Side-chain replacements in a minibinder against archemetzincin

This site on archemetzincin mixes aromatic rings with charged and hydrogen-bonding groups, many of them on loops. The chemical problem is to cover nonpolar surface without leaving polar groups stripped of water and short of partners.

Target sequence: MSRIHIVPINEIDPSFLSRLSLCLEERFLYEFVVEKSLTLPASSINPTRKQFFLNTIISKIQAARPGPGYVLALTHFDLYKTSHNFIFGDANEHEQVAVVSLHRLRADFYGDGPDENTLFQRTLKECVHELGHAFGLKHCYNARCVMYFSNSIYDTDSKLSYFCESCDRRSRAKTQ

Starting binder, 64 residues: MVEEMLKEFEKLAEKFDELYEKDPEAALLKYPDEIDAAYYHLQKKGADLSKFARVARYVFQNVF

This is the structural model for those sequences.
């Protein structure tokens, strides 16, 4: 069975990652393995934006892939890419990589008090969404499907952390 | 409540528009996080945000 490697970019709480891997295994026919973190130095930040460029993350992953299989990279860093002020995540089907930023998934980013469960549920949804893209899925028009396009965190909160039946079938066809 | 939140958001959107006219890069660095948070709380309250579609487009830019 193919593996999906969960790769933290800098440190992420191990119990958070362990809980996440179990939930992802429920949704996918893959073994999820939490790998040793990769370190991105603070000097890589864009000092004007206070954000890290997505391609810097991708380059780090490609230079240090833990083995065959998909990579799901997670980071606390705020990310941007060309023509985007920020991103929750990104995926590349050809490179078999998904990246998720926790920065804008935290409740305190929006002026609420810290809330671990909100962070976890948002992270799970974003991980399933970006892995769906890495498997070749496109956005879904079903607003309850995890592949529904989120314009804002409100859309993410409104959808489920599961594929709809149609997207689920397509994701399984990709895994063979 | 929602009306007061909308009035405060409207002021914030006007500040964004004013700076954007002068210096779009500065506006996109200064205001989006505050706008995102305020917009989110208005969405949770079911507010009609249709008049702010242009500001939302600049702030959110298809994050997925």
């Amino acid at each position: 069975m193919s593996r999906i490697h969960i790769v933290p970019i800098n440190e992420i709480d191990p119990s958070f990652l362990s809980r996440l891997s179990l939930c992802l295994e429920e949704r996918f026919l893959y073994e999820f393995v939490v790998e040793k973190s990769l370190t991105l130095p603070a000097s890589s930040i864009n000092p004007t934006r206070k954000q890290f460029f997505l391609n810097t993350i991708i380059s780090k992953i490609q230079a240090a892939r833990p083995g065959p299989g998909y990579v799901l990279a997670l980071t606390h860093f705020d990310l941007y890419k060309t023509s985007h002020n920020f991103i929750f995540g990104d995926a590349n089907e050809h490179e078999q990589v998904a990246v998720v930023s926790l920065h804008r998934l935290r409740a305190d980013f929006y002026g609420d008090g810290p809330d671990e469960n909100t962070l976890f549920q948002r992270t799970l949804k974003e991980c399933v969404h970006e892995l769906g893209h890495a498997f070749g899925l496109k956005h879904c028009y079903n607003a309850r499907c995890v592949m529904y396009f989120s314009n804002s965190i409100y859309d993410t909160d409104s959808k489920l952390s599961y594929f709809c039946e149609s997207c689920d079938r397509r994701s399984r066809a990709k895994t063979q | 409540m929602v009306e007061e939140m909308l009035k405060e958001f409207e002021k914030l959107a006007e500040k964004f528009d004013e700076l954007y006219e002068k210096d779009p890069e500065a506006a996109l660095l200064k205001y989006p996080d505050e706008i995102d948070a305020a917009y989110y709380h208005l969405q949770k309250k079911g507010a009609d945000l249709s008049k702010f579609a242009r500001v939302a487009r600049y702030v959110f830019q298809n994050v997925f």

All structures and outcomes here are computed rather than measured, with each change judged by how a structure prediction model scores the interface. Every replacement is in the binder, which meets the target through helix 2, helix 3 and a C-terminal tail. Each design is made from and compared with the reference, the best design so far, initially the starting binder.

1. What follows from Tyr40Arg in helix 2 with Phe60Leu in helix 3? Prediction: The design is far inferior by the score. In the reference, Tyr40 lies against target Tyr110, Ile153 and Tyr154 and hydrogen-bonds to Arg122 and Asp157, while Phe60 rests on target Asn151 and Ser152. The variant cannot be placed reliably, and losing either ring could be responsible.

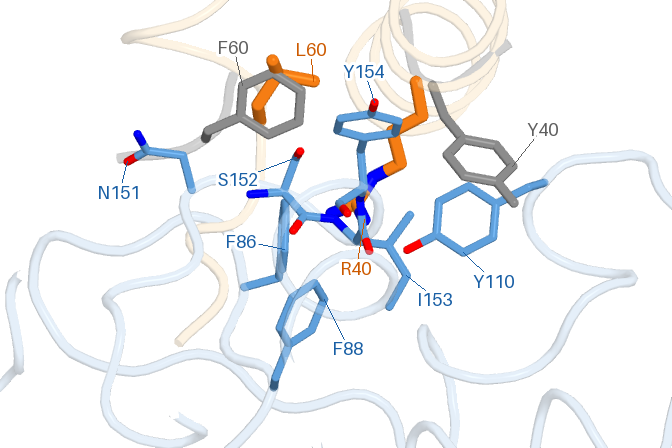
Tyr40Arg and Phe60Leu laid onto the reference pose near target Phe86, Tyr110 and Tyr154, with old side chains gray, new ones orange and target residues blue. These views use one predicted model apiece and draw its polar contacts as dashes; the text counts only contacts that most of the models share.

2. How does Ala37Gly in helix 2 fare with Phe60Lys? Prediction: The pair is predicted to diminish binding greatly. Ala37 normally touches target Tyr110. Glycine removes that methyl group and may loosen the helix, while lysine puts a charge where a ring met the target. With no dependable complex, both explanations remain open.

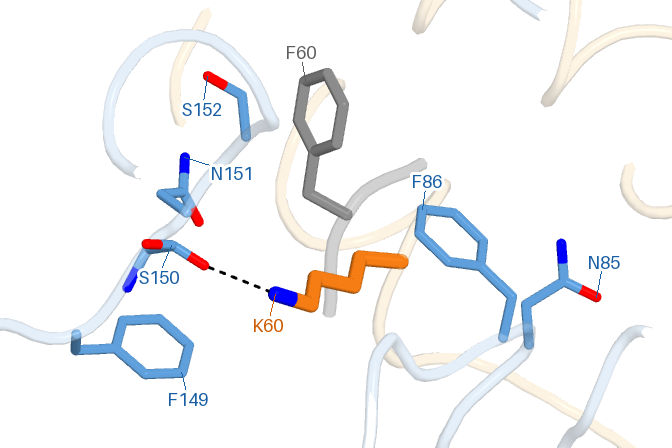
Phe60Lys near target Phe86, Asn151 and Ser152.

3. What about Tyr40Phe with Phe60Leu? Prediction: By the score, this is far inferior, and its placement is uncertain. Phenylalanine lacks the hydroxyl that lets Tyr40 bond to target Arg122 and Asp157. That may matter, but Phe60Leu, shared with design 1, could account for both results.

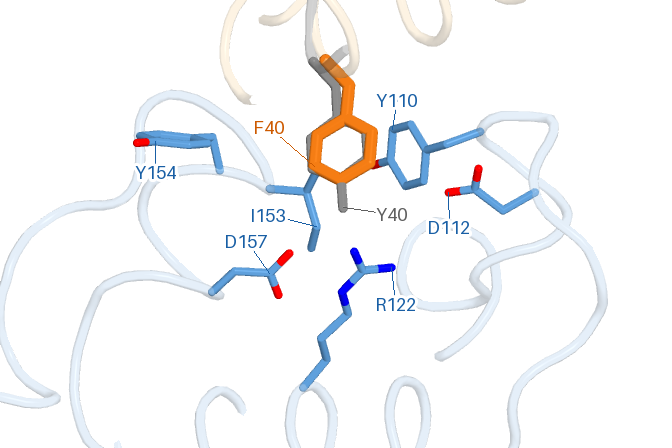
Tyr40Phe among target Tyr110, Arg122 and Asp157.

4. What do Asp33Phe in helix 2 and Val59Gln in helix 3 do? Prediction: Modelled binding is sharply diminished. Asp33 forms a salt bridge with target Arg104, which phenylalanine cannot supply. Val59 bonds to target Asn85 through its backbone, so the lost charge is the more obvious suspect, though no trustworthy structure confirms it.

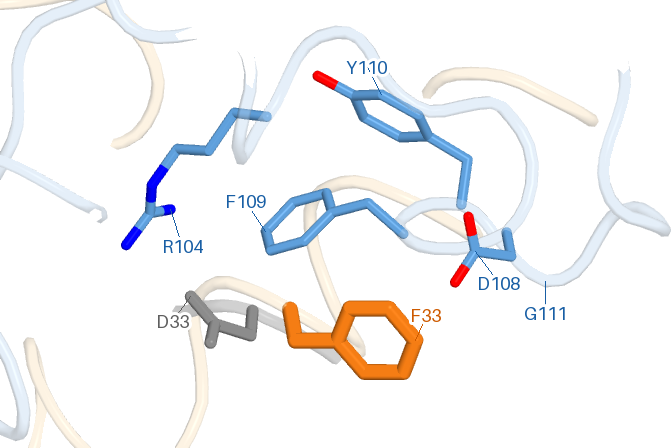
Asp33Phe beside target Arg104 and Phe109.

5. How does Asp36Gln in helix 2 combine with Val63Ser in the tail? Prediction: The score is about level, and the reference stays. Asp36 only grazes the target, whereas Gln36 contacts target Phe86, Phe109 and Tyr110 and hydrogen-bonds to Arg104 and Tyr110. Ser63 gives up valine's faint contacts. The added interactions bring no evident net benefit.

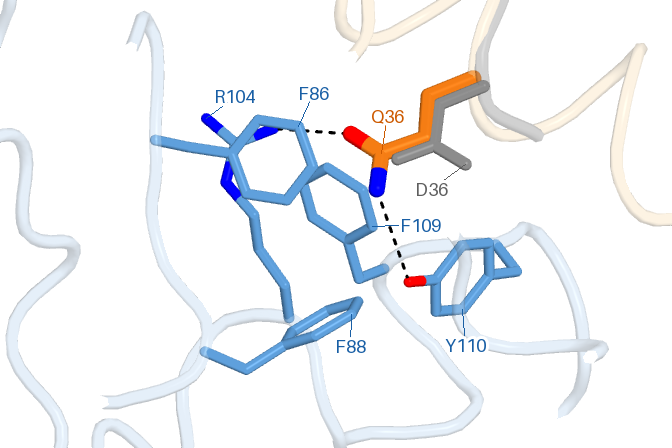
Asp36Gln with target Phe86, Arg104, Phe109 and Tyr110.

6. What happens with Gln43Trp in helix 2 and Tyr58Arg in helix 3? Prediction: The result is much inferior by the score. Gln43 hydrogen-bonds to target Ser152 and leans on Tyr154, while Tyr58 bonds to target Asn85 through its backbone. Tryptophan may be too bulky for the glutamine's place, but the modelled complex is too uncertain to tell.

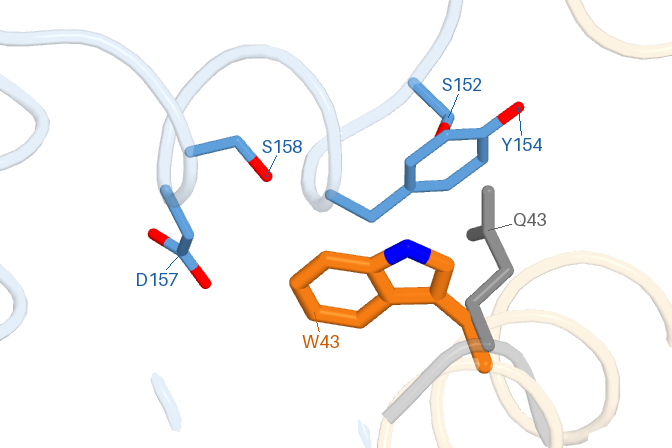
Gln43Trp near target Ser152 and Tyr154.

7. What comes of the neighboring replacements Asp36Glu and Ala37Phe? Prediction: They are expected to diminish binding. Glu36 gains a salt bridge to target Arg104 and a hydrogen bond to Tyr110, a residue that Phe37 also touches. However, binder Tyr40 trades its bond to target Asp157 for one to Asp112, and binder Leu29 and Asp33 lose contact with target Thr48 and Phe109, respectively. The added bulk may nudge helix 2 out of position.

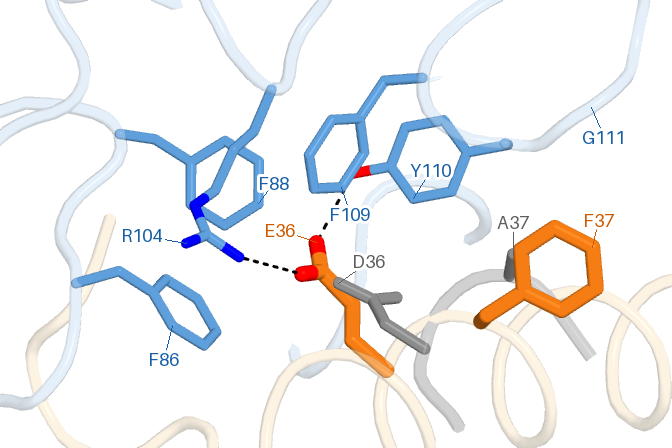
Asp36Glu and Ala37Phe by target Phe86, Arg104 and Tyr110.

8. How do Lys44Glu in helix 2 and Gln61Met in the tail compare with the reference? Prediction: They are far inferior by the score, with no reliable placement. Lys44 lies along target Tyr154, and Gln61 hydrogen-bonds to the backbone of target Asn85. Glutamate might be repelled by nearby target Asp112, and methionine lacks glutamine's bonding amide.

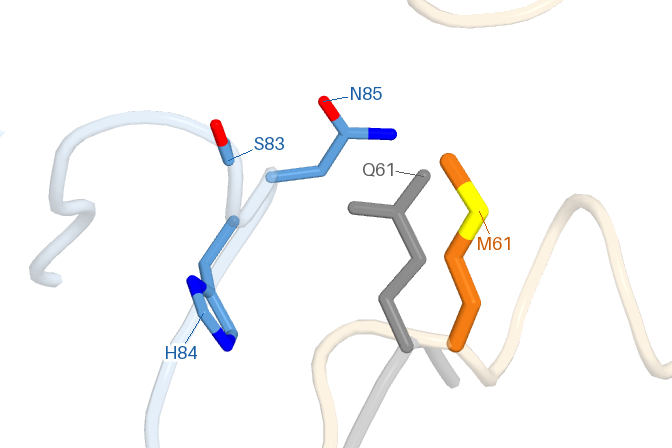
Gln61Met beside target Ser83, His84 and Asn85.

9. What if Lys44His accompanies Val59Gln? Prediction: Computed binding diminishes greatly. Histidine may not reproduce the contact of lysine's long chain with target Tyr154, although the variant's contacts cannot be established. Val59Gln also appears in design 4, so it could contribute to both losses.

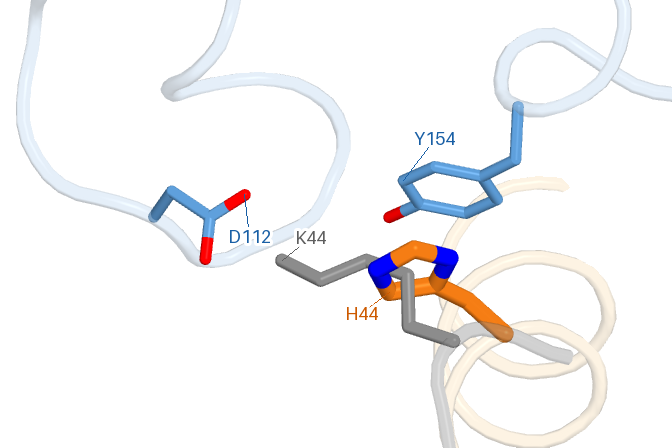
Lys44His near target Asp112 and Tyr154.

10. What is the effect of Asp36Ile with Phe64Arg at the tail's end? Prediction: The pair is predicted to boost binding, and this design becomes the reference. Ile36 settles against target Phe86 and Tyr110, offering their rings a nonpolar partner. Position 64 leaves target Phe88 and Phe149 for salt bridges with Asp90 and Glu130 and a hydrogen bond to His133, despite the like charge of target Lys81 nearby. Either replacement could supply the gain.

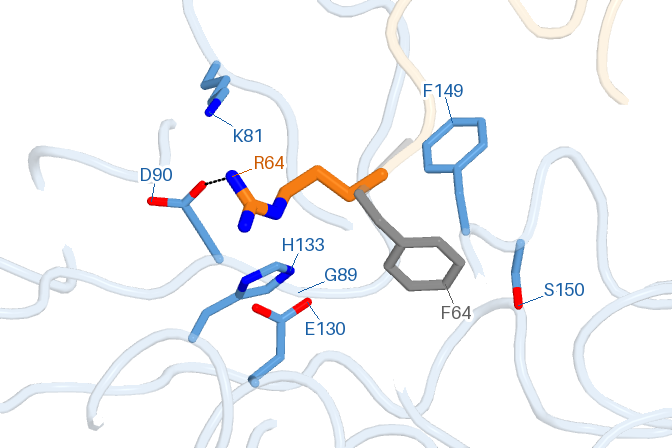
Phe64Arg among target Lys81, Asp90, Glu130 and His133.

11. Where do Ile36Phe and Tyr40Gln lead? Prediction: The score marks this design as far inferior, and no credible arrangement emerges. Glutamine removes the ring that meets target Tyr110, Ile153 and Tyr154, while phenylalanine may crowd the space that isoleucine fills beside target Phe86.

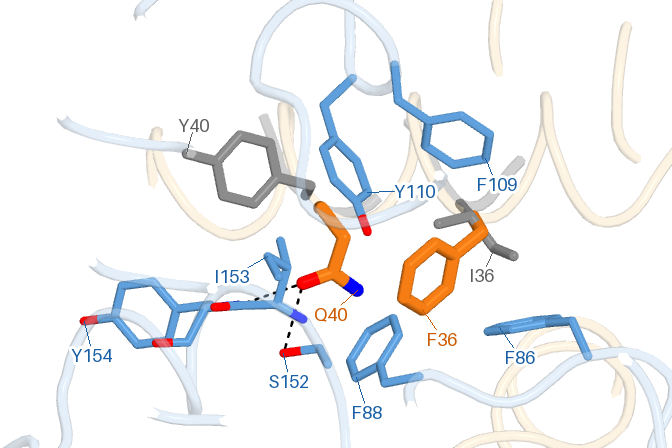
Tyr40Gln and Ile36Phe near target Phe86, Tyr110, Ile153 and Tyr154.

12. What do His41Asn and Gln43Ile, both in helix 2, bring? Prediction: Binding is predicted to diminish steeply. His41 hydrogen-bonds to target Asp112 and the backbone of Tyr110, but Asn41 keeps only the backbone bond. Ile43 still touches target Tyr154 but loses the bond to Ser152, and binder Lys44 moves from target Tyr154 to Asp112. The lost hydrogen bonds are a plausible cause.

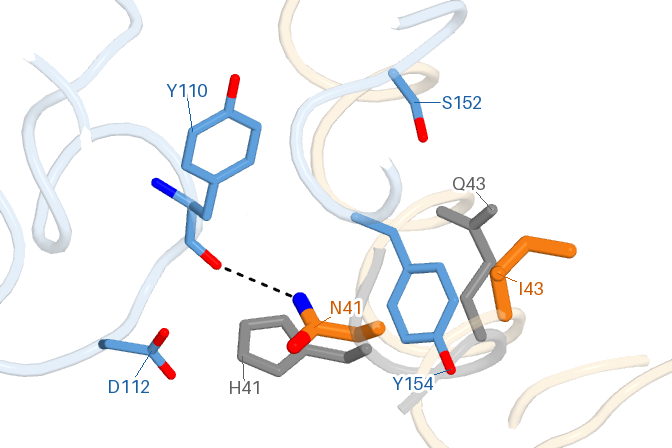
His41Asn and Gln43Ile with target Tyr110, Asp112, Ser152 and Tyr154.

13. How does His41Gln fare with Tyr58Arg? Prediction: It is superior by the score, and both replacements carry forward. Gln41, longer than asparagine, keeps both of histidine's hydrogen bonds. Arg58 makes no lasting contact, where the reference's tyrosine only brushes target Asn85. Binder Lys44 exchanges target Tyr154 for a salt bridge with Asp112, and binder Gln43 loses its bond to target Ser152. Similar shifts occur in design 12, so the contacts do not clearly explain the gain.

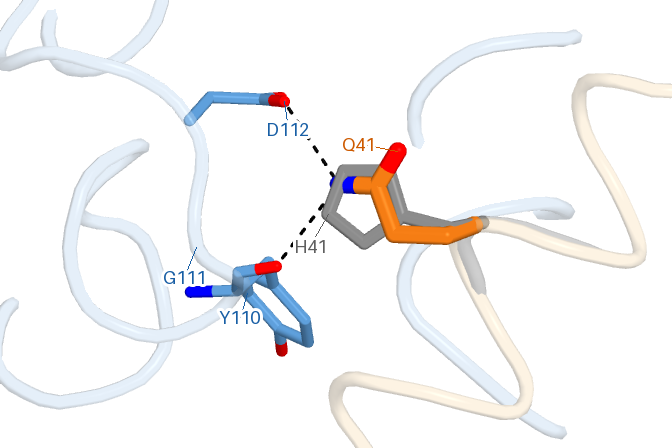
His41Gln beside target Tyr110, Gly111 and Asp112.

14. What results from Tyr40Phe with Val59Met? Prediction: Expected binding is greatly diminished, and the complex is uncertain. Val59 has only a glancing contact with target Phe86 here, whereas Tyr40 bonds to target Arg122 and Asp157. Together with design 3, this suggests that the hydroxyl matters, though neither design removes it alone.

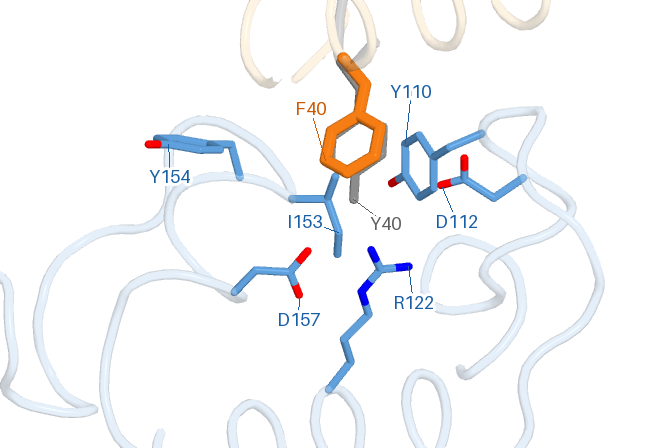
Tyr40Phe near target Arg122, Tyr154 and Asp157.

15. What about Asp17Glu in helix 1 with Pro32Met in helix 2? Prediction: This design is superior by the score and becomes the reference. Position 17 has no persistent target contact before or after. Pro32 has none either, but Met32 reaches target Asn85 and Phe86. The backbones of binder Arg58 and Val59 now bond to target Asn85, and binder Phe60 meets target Phe86. Methionine may add packing while removing proline's strain on the helix, although its effect is not isolated.

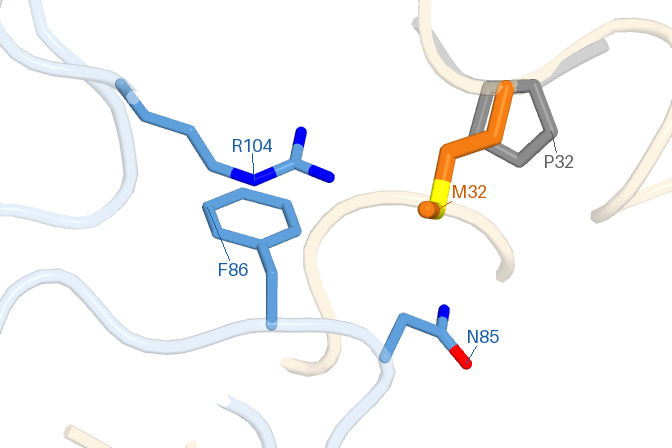
Pro32Met by target Asn85, Phe86 and Arg104.

16. How do Ala37Val and Gln43Phe affect the design? Prediction: They diminish modelled binding. Val37 adds target Phe109 to alanine's contact with Tyr110, and Phe43 stays against target Tyr154. Yet binder Tyr40 loses its hold on target Arg122, Tyr154 and Asp157. As in design 7, larger neighbors seem to dislodge it.

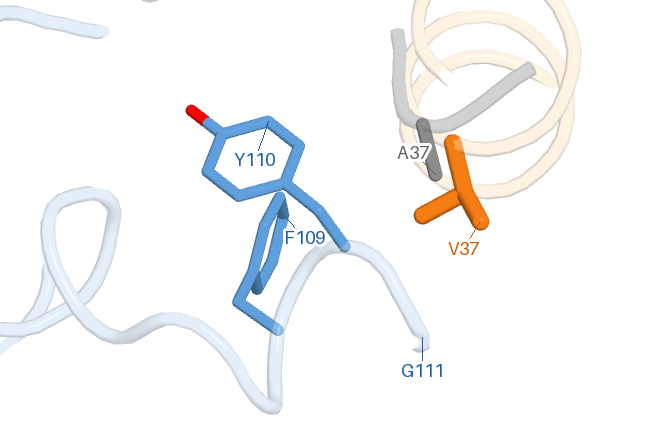
Ala37Val beside target Phe109, Tyr110 and Gly111.

17. What follows from Asp33Asn with Gln61Ile? Prediction: The score is essentially unchanged, so neither is kept. Asn33 turns the salt bridge with target Arg104 into a hydrogen bond and still touches Phe109. Position 61 shifts from target Asn85 to His84. A neutral polar partner may therefore suffice for target Arg104.

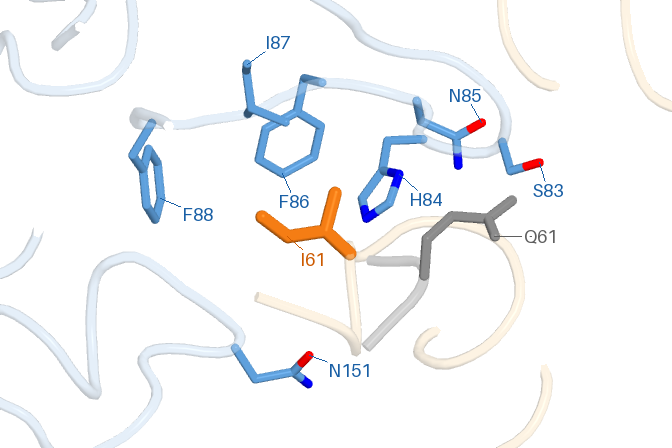
Gln61Ile near target His84, Asn85 and Phe86.

18. What happens with Ile36Val and Lys44Tyr? Prediction: By the score, the design is far inferior. The smaller Val36 keeps target Phe86 but loses Tyr110, and Tyr44 rests on target Tyr154 in place of lysine's salt bridge to Asp112. The binder shifts, and its Tyr40 no longer bonds to target Arg122. Either replacement might start that slippage.

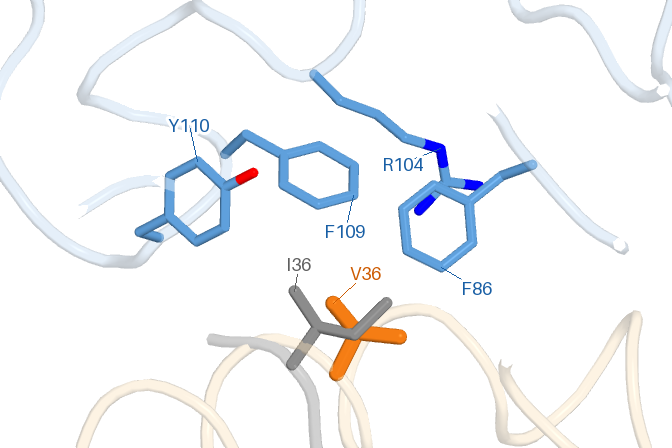
Ile36Val among target Phe86, Arg104, Phe109 and Tyr110.

The best overall is design 15, far superior to the start by the score and with a confidently predicted interface. It carries Asp17Glu, Pro32Met, Asp36Ile, His41Gln, Tyr58Arg and Phe64Arg.

Final sequence: MVEEMLKEFEKLAEKFEELYEKDPEAALLKYMDEIIAAYYQLQKKGADLSKFARVARRVFQNVR

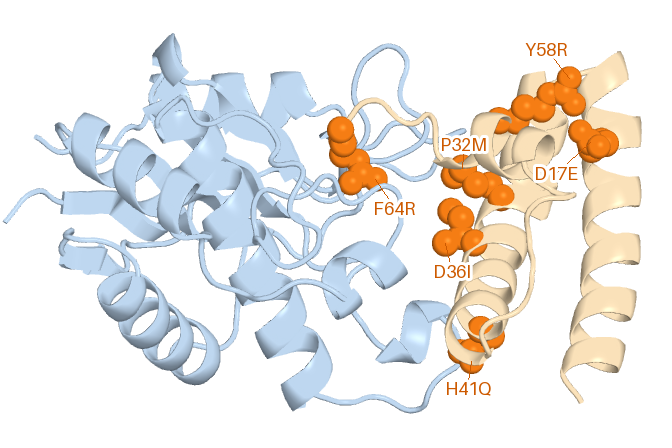
The final complex, with the target pale blue, the binder pale orange and side chains that differ from the start as orange spheres.

The predictions favor an interface carried by binder helix 2, although paired replacements make each preference an inference. At its center is Tyr40, with its ring against target Tyr110, Ile153 and Tyr154 and its hydroxyl bonded to Arg122 and Asp157. They favor nonpolar Met32 and Ile36 over target Phe86, a small alanine at 37, and aspartate or asparagine at 33 facing target Arg104. Glutamine at 41 and lysine at 44 suit target Asp112, and glutamine at 43 lies against target Tyr154.

Helix 3 adds backbone bonds to target Asn85 and sets its Phe60 ring against target Phe86 and Ser152. Binder Arg64 reaches acidic target residues when introduced, but these contacts are not among those of the final interface, so its role is less certain. The predictions disfavor designs that replace Tyr40 or Phe60, enlarge position 37 or put hydrophobic bulk at 43, and they give no reward for extra contacts that come with Tyr40 losing its partners.